# Substitutions in a minibinder against RsfS

The target was the ribosomal silencing factor RsfS from Cyanobacteriota.

Target sequence: MPEQNQFKMKLSQVTSPGSSNPSIPPTTDYYNVHEAADDSLSLALIIARAADERKAANIEILKVGEVSYLTNYFIIMTGFSKVQLRGISNAIQDQVYESLARHPLRVEGLSDANWVLHDYGDAIAHIFMPQEREFYNLEAFWGHAERIQY

Starting binder, 86 residues: MEEFVKEAYDEIFSALMFLMKNPDVEGLEELKKAIKKVISLIKKYEDEEFKKKLKKELEEILENVDDPKEMAKKLQEVFSEVFEKQ

Here is the predicted structure of the unmutated complex.
């Protein structure tokens, strides 16, 4: 069946050797339900957790796949200094690689660090300084998108 | 979700992302291009009352706003309300 074949391909990417270490188990809640088997949702949750561990503020996950052709999830968060934005950026990339063996397709805005974007294809993370977040206000623009409880 | 709405939101959002990197004349032109594209989509898809109102608001922004940040803000306000009221 086509869906099972595609699902197996995604599982083999998620089950790469790094995920078999029982000494450092990830939080398993987002892998215990059928929706949590969605690789894109797993990616969004990992991004949010990595950002939270680096003290990013007001982390929001928007499920946009049913209302946008561009991606499946936005993860939007606030940092309060250029150093912190870069630190959050690095933590996200490290945690996503360690958990899922994935790299972003592109990272933008890192040198100025007033806004940083990580495009993974099926999820896009936005790390804003406060003024930039208020100005672009993506949560209101996508106000019809479902919010994922984090 | 109606195909028009997904295309319109994606078009405006892509222009907003372009503006974040190009906040000057290039960003303004990309916003105008996106507005014109959405107006074209409205004419193509359906003639519903909310789409007529949206088209009028977009035309007013296109004709009266010359500052890219002001244009972006007005677009965000217009689109943030599209589904909030109906």
């Amino acid at each position: 069946m086509p869906e099972q074949n595609q699902f197996k391909m995604k599982l083999s990417q998620v089950t790469s050797p790094g995920s078999s270490n029982p000494s450092i188990p990830p939080t398993t809640d987002y892998y215990n339900v059928h929706e949590a088997a969605d690789d894109s949702l797993s990616l969004a949750l990992i991004i949010a957790r990595a950002a939270d561990e680096r003290k990013a503020a007001n982390i929001e996950i928007l499920k946009v796949g049913e209302v946008s052709y561009l991606t499946n999830y936005f993860i939007i968060m606030t940092g309060f200094s250029k150093v912190q934005l870069r630190g959050i950026s690095n933590a996200i990339q490290d945690q996503v690689y360690e958990s899922l063996a994935r790299h972003p397709l592109r990272v933008e805005g890192l040198s100025d660090a007033n806004w940083v974007l990580h495009d993974y294809g099926d999820a896009i993370a936005h790390i804003f300084m406060p003024q930039e977040r208020e100005f672009y206000n993506l949560e209101a623009f996508w106000g019809h998108a479902e919010r994922i409880q984090y | 979700m109606e195909e028009f709405v997904k295309e319109a939101y994606d078009e405006i959002f892509s222009a907003l992302m372009f503006l974040m990197k190009n906040p000057d004349v290039e960003g303004l032109e990309e916003l105008k291009k996106a507005i014109k594209k959405v107006i074209s989509l409205i004419k193509k898809y359906e003639d519903e009352e909310f789409k007529k109102k949206l088209k009028k608001e977009l035309e007013e922004i296109l004709e009266n706003v010359d500052d890219p940040k002001e244009m972006a803000k007005k677009l965000q306000e217009v689109f943030s309300e599209v589904f909030e009221k109906q």

All structures and binding effects described here came from computation rather than experiment.

## Y9F

Y9F raised computed binding over the starting binder, and this design became the template, the best so far and the basis for further substitutions. In the binder's first helix, Phe9 lay against target Phe141, Trp142 and His144, just as Tyr9 had. Removing the hydroxyl probably suited this largely aromatic patch, although the unchanged partners left the cause uncertain.

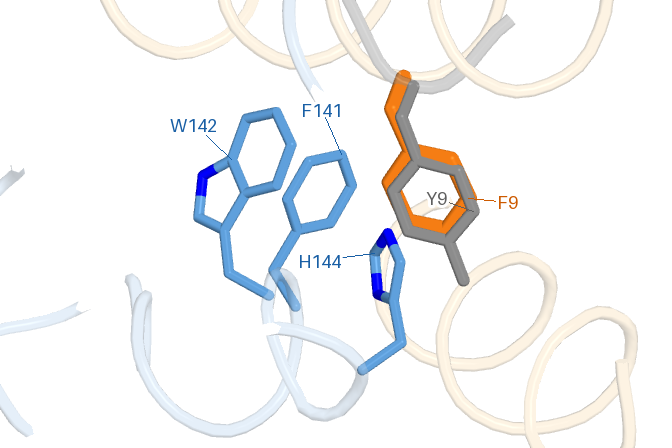
Y9F beside target Phe141, Trp142 and His144, with the old side chain gray, the new one orange and target residues blue. The close-ups each come from a single predicted structure, whose polar contacts are dashed; the description keeps to bonds found in a majority of the models.

## D10L

With D10L, predicted affinity was far lower, and the template was kept. Binder Asp10 had hydrogen-bonded to target Ser68 and the backbone of Tyr69 while resting against Leu70. The variant could not be placed reliably on the target. A leucine side chain cannot accept hydrogen bonds, so this loop probably needed a polar anchor.

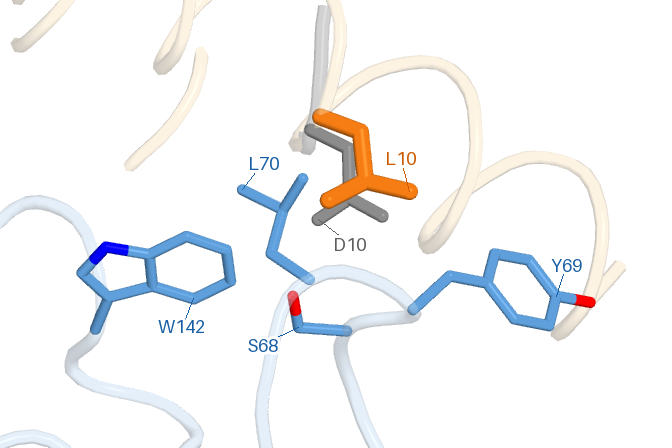
D10L laid onto the earlier design's pose, with target Ser68, Tyr69, Leu70 and Trp142.

## F9Y + F13W + M17E + K69E

This design ranked worse than the template and was dropped. Binder Trp13 retained target Leu70, Leu138, Phe141 and Trp142 but lost Phe74. Binder Glu17 formed a salt bridge with target Arg106, giving up the contact Met17 had made with Trp115. Binder positions 9 and 69 kept their partners. Undoing Y9F and disturbing hydrophobic contacts may both have contributed, but the effects could not be separated.

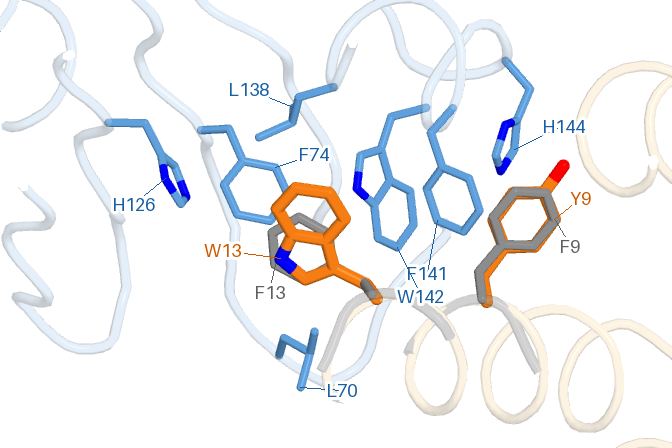
F13W and F9Y among target Leu70, Phe74, Leu138, Phe141, Trp142 and His144.

## F13M

The F13M design was predicted to bind better and became the template. Binder Met13 occupied the hydrophobic pocket formed by target Leu70, Phe74, Leu138 and Trp142, though it no longer touched Phe141 as Phe13 had. A long, flexible side chain may have fitted the pocket more comfortably than a rigid ring.

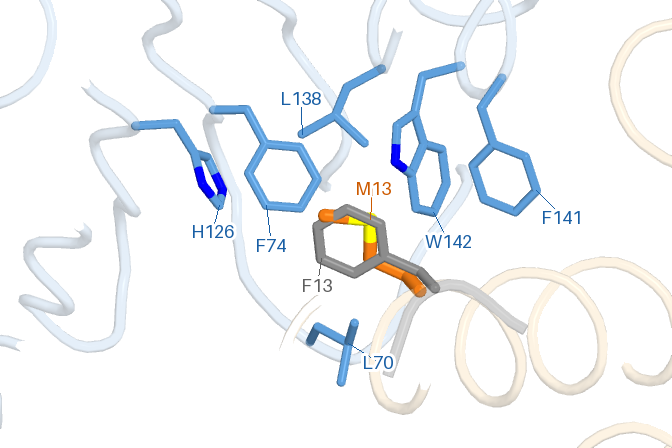
F13M with target Leu70, Phe74, Leu138, Phe141 and Trp142.

## K21R

Computed binding fell sharply with K21R, which was not adopted. Binder Arg21 preserved the salt bridge from Lys21 to target Glu108 but came close to the positively charged Arg106. Elsewhere, binder Glu7 lost target Tyr69 and binder Phe9 lost target His144. Repulsion may have played a part in this setting, but the contacts did not clearly explain so large a fall.

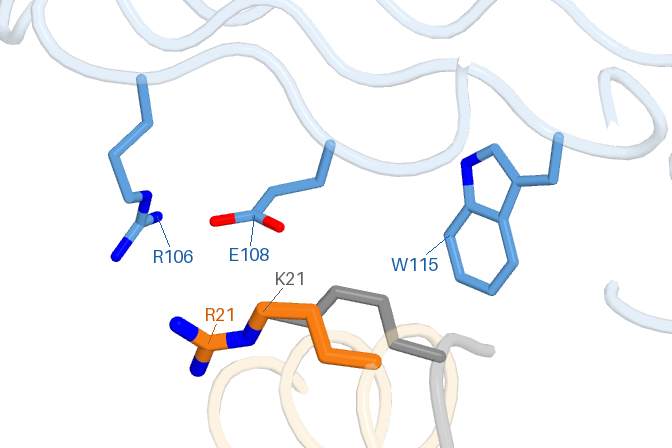
K21R near target Arg106, Glu108 and Trp115.

## E7Y + M13S + M20I + K73V

Predicted affinity was lower for this combination, so the template stood. Of the pocket that had held binder Met13, Ser13 reached only target Trp142, and binder Tyr7 merely grazed target Tyr69, which Glu7 had contacted. Binder Ile20 added target Glu108 and Leu117 to its contact with Trp115, while binder Val73 stayed against target Phe135. The underfilled pocket was a plausible cause, though it was not tested alone.

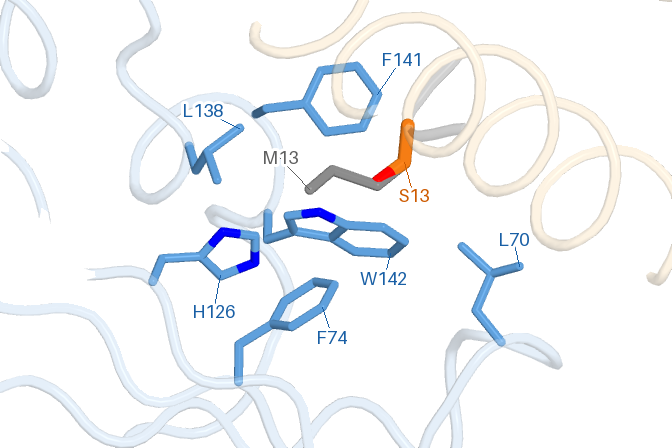
M13S with target Leu70, Phe74, Leu138 and Trp142.

## K21R + V25E + Q76L + S80P

Together these substitutions ranked better, giving a new template. In the binder's fourth helix, Leu76 gave up the hydrogen bond from Gln76 to the target Tyr136 backbone, but kept Tyr136 and Phe141 as neighbors and added Leu138. Binder Pro80 settled against target Phe141, which Ser80 had only brushed. Binder position 25 made no lasting contact before or after.

Binder Arg21 remained near target Arg106 and lacked the Glu108 salt bridge, so that proximity did not preclude a gain. Better nonpolar coverage by the fourth helix was a likely contributor, but no substitution could be credited individually.

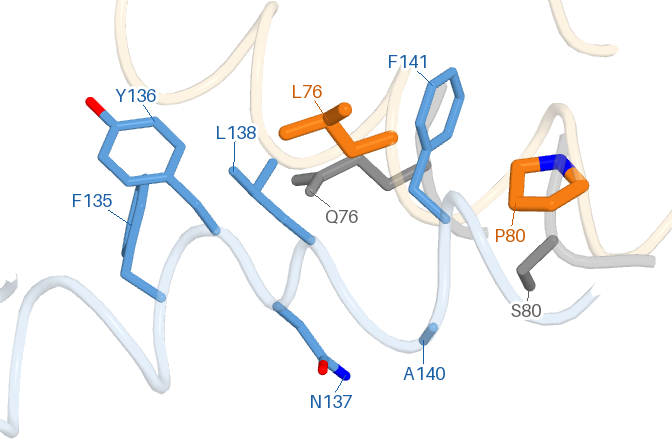
Q76L and S80P beside target Tyr136, Leu138, Ala140 and Phe141.

## M20A

M20A lowered computed binding and was set aside. Binder Met20 had spanned target Glu108, Trp115, Val116 and Leu117, whereas Ala20 touched only Trp115. Binder Leu16 also lost target Trp115, and binder Met13 lost target Phe74. With these neighbors, shortening the side chain apparently left the target's strands less well covered.

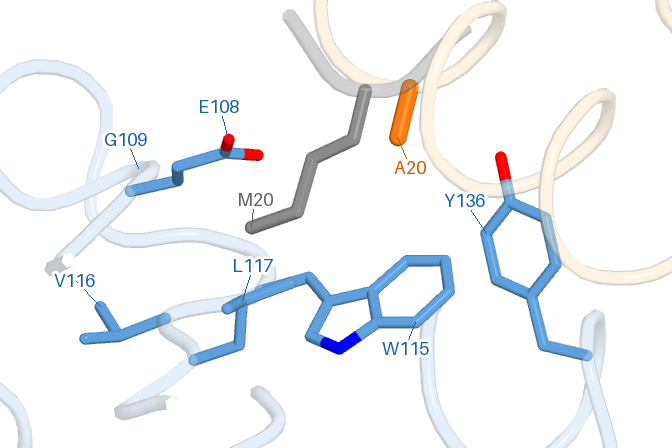
M20A against target Glu108, Trp115, Val116 and Leu117.

## S14E + L16V + M20A + V82A

This design was predicted to bind better and replaced the template. Binder Glu14 made fuller contact with target Leu70 than Ser14 had, binder Val16 retained target Trp115 and Tyr136, and binder position 82 stayed clear of the target. Binder Ala20 again touched only target Trp115, but now binder Met17 reached that ring too.

Binder Arg21 formed a salt bridge with target Glu108 and a hydrogen bond to the Trp115 backbone, and its close approach to Arg106 disappeared. Smaller side chains at binder positions 16 and 20 may have let the helix reseat. The effect of M20A evidently depended on the accompanying substitutions.

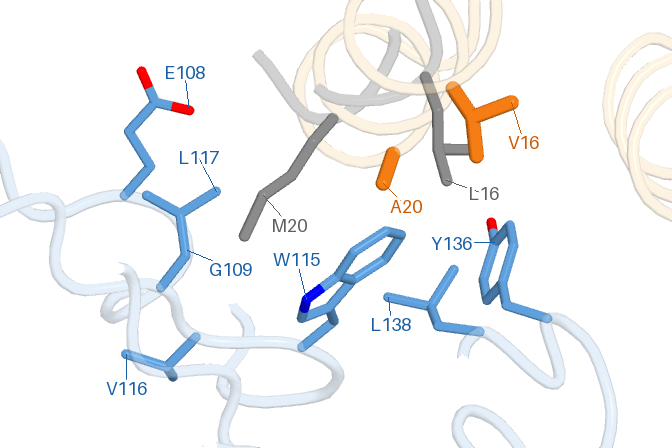
M20A and L16V with target Glu108, Trp115, Leu117 and Tyr136.

## E70D

E70D left predicted affinity about the same, and the template was retained. Binder Glu70 had only skimmed target Phe135, and the shorter Asp70 made no persistent contact, consistent with a peripheral position. Binder Met13 also lost target Phe74, without evident cost.

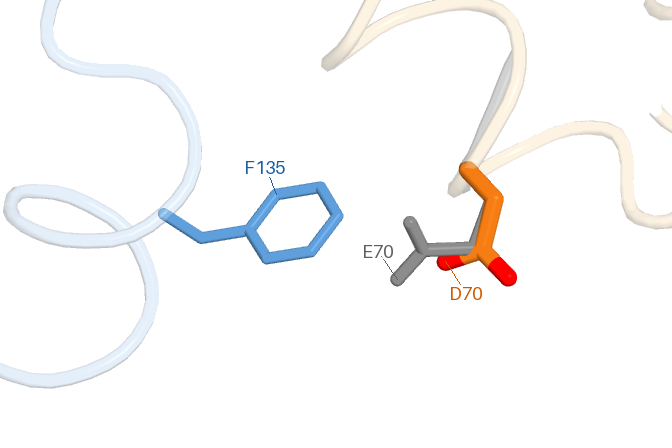
E70D near target Phe135.

## L76K

The L76K design ranked far worse and was discarded. Binder Leu76 had rested on target Tyr136 and Phe141, whereas the lysine variant yielded no dependable binding arrangement. Since neutral glutamine had also been accommodated here, the likely difficulty was placing a charge against these aromatic rings.

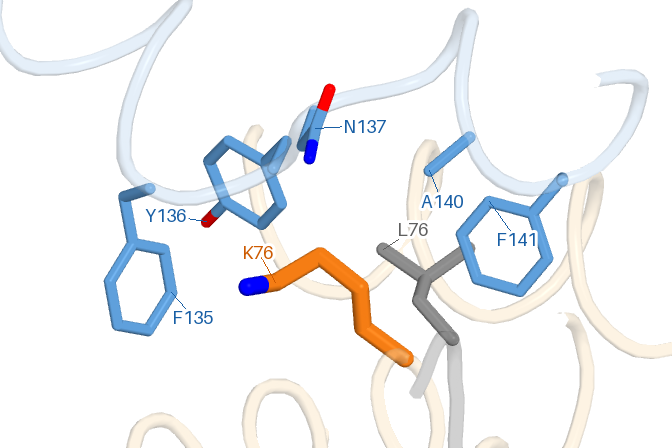
L76K beside target Phe135, Tyr136 and Phe141.

## R21I

Computed binding hardly moved with R21I, and the template kept its arginine. Binder Ile21 touched only target Glu108, losing the salt bridge, the backbone hydrogen bond to Trp115 and the contact with Leu117. Meanwhile, binder Met13 gained target Phe141, and binder Met17 gained target Ile124 and His126. Either these additions compensated or the polar bonds had contributed little.

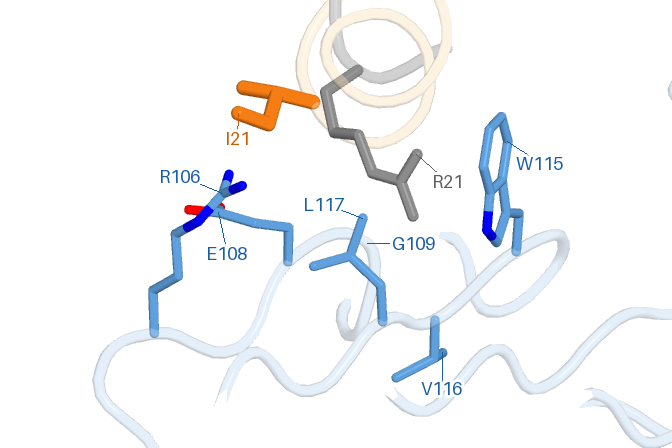
R21I with target Arg106, Glu108, Trp115 and Leu117.

## R21W

R21W ranked about level with the template and was not carried forward. Binder Trp21 lay across target Arg106, Glu108 and Leu117, without the salt bridge or backbone hydrogen bond of Arg21. Together with the isoleucine result, this suggested that the position accepted quite different side chains on this template.

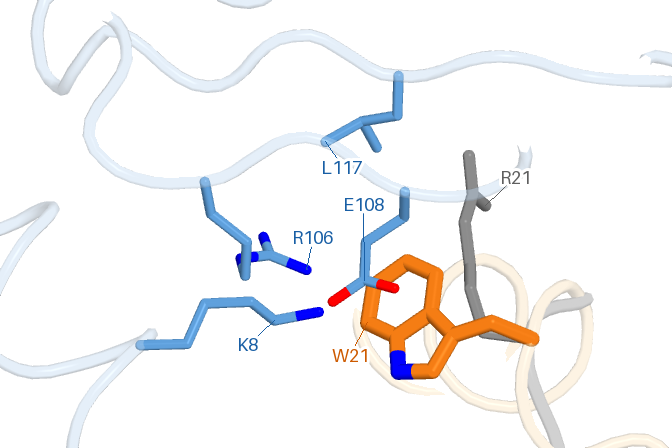
R21W with target Arg106, Glu108 and Leu117, the old binder laid onto the new pose.

## M1S + D10H + K69V + K73Y

This combination was predicted to bind far worse, leaving the template in place. The binder adopted a different pose, in which its His10 left the target Ser68–Leu70 loop for Arg106 and a hydrogen bond with Asp119. Binder Ser1 lost the contacts of Met1 with target Val67 and His144. Binder Val69 lost the salt bridge to target Glu132, although it and binder Tyr73 still touched target Phe135. Loss of the Asp10 anchor was a plausible cause, given D10L, but was not isolated here.

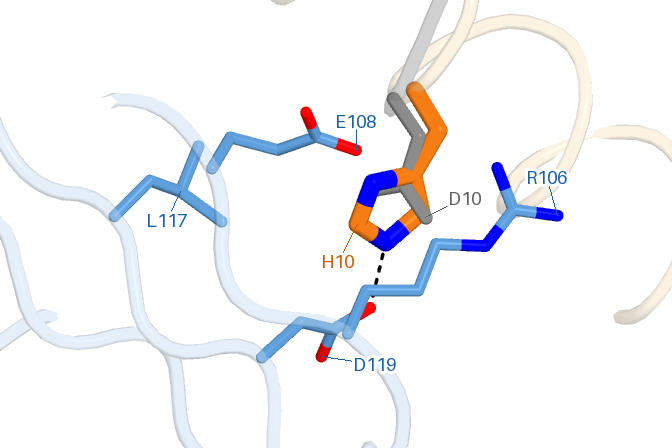
D10H with target Arg106, Leu117 and Asp119, the old binder laid onto the new pose.

## F79M

Predicted affinity was essentially unchanged by F79M, so the template remained. Binder Phe79 had no stable contact with the target in the template, while the more flexible Met79 reached target Phe141. That ring was already covered by other binder residues, which may explain why the extra contact added little.

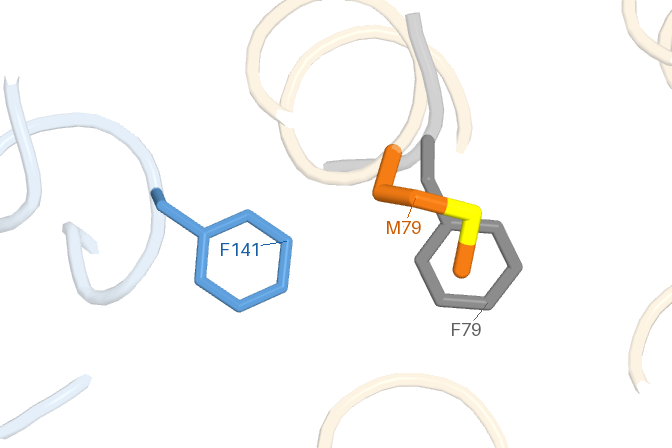
F79M beside target Phe141.

## E7Y + M13V + E14Q + K69A

Computed binding dropped steeply with this set, which was rejected. No trustworthy pose emerged, so new contacts could not be assessed. In the template, binder Glu7 had touched target Tyr69, binder Glu14 had touched target Leu70, and binder Lys69 had paired with target Glu132. Short, branched valine may have underfilled the pocket held by binder Met13, but any of the substitutions could have contributed.

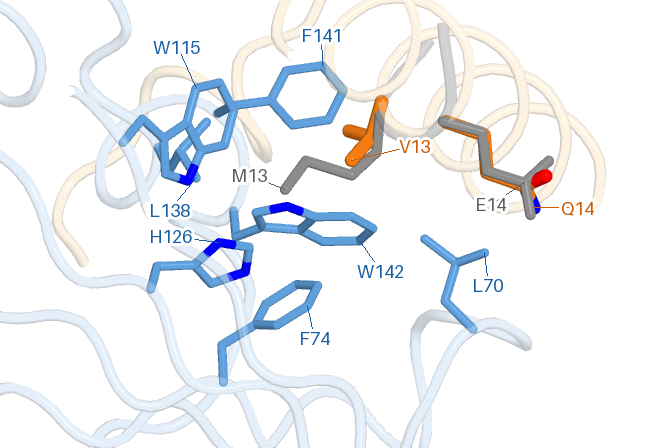
M13V and E14Q laid onto the earlier design's pose, with target Leu70, Phe74, Leu138 and Trp142.

## The best design and what the target favored

The best design overall was the template obtained with S14E + L16V + M20A + V82A. It had a confidently modelled interface and ranked far better than the starting binder, from which it differed by Y9F + F13M + S14E + L16V + M20A + K21R + V25E + Q76L + S80P + V82A.

Final sequence: MEEFVKEAFDEIMEAVMFLARNPDEEGLEELKKAIKKVISLIKKYEDEEFKKKLKKELEEILENVDDPKEMAKKLLEVFPEAFEKQ

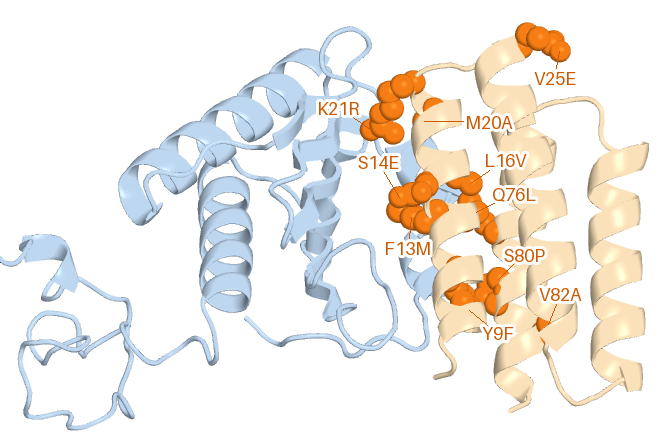
The whole final complex, with the target pale blue, the binder pale orange and side chains that differ from the start as orange spheres.

The predictions favored a largely hydrophobic face on the binder's first and fourth helices, anchored by hydrogen bonds from binder Asp10 to target Ser68 and the Tyr69 backbone. They preferred phenylalanine to tyrosine at binder position 9, against target Phe141, Trp142 and His144. At binder position 13 they favored flexible methionine in the pocket of target Leu70, Phe74, Leu138 and Trp142.

Binder Leu76 and Pro80 supplied nonpolar cover around target Tyr136 and Phe141, and binder Val16 and Ala20 sat against target Trp115, though each pair was favored only within a larger set. Binder positions 21, 70 and 79 tolerated the substitutions tried on the final template.

The predictions argued against replacing binder Asp10, putting lysine at position 76, or introducing Arg21 or Ala20 without supporting substitutions. Less conclusively, they disfavored short side chains or bulky tryptophan at binder position 13.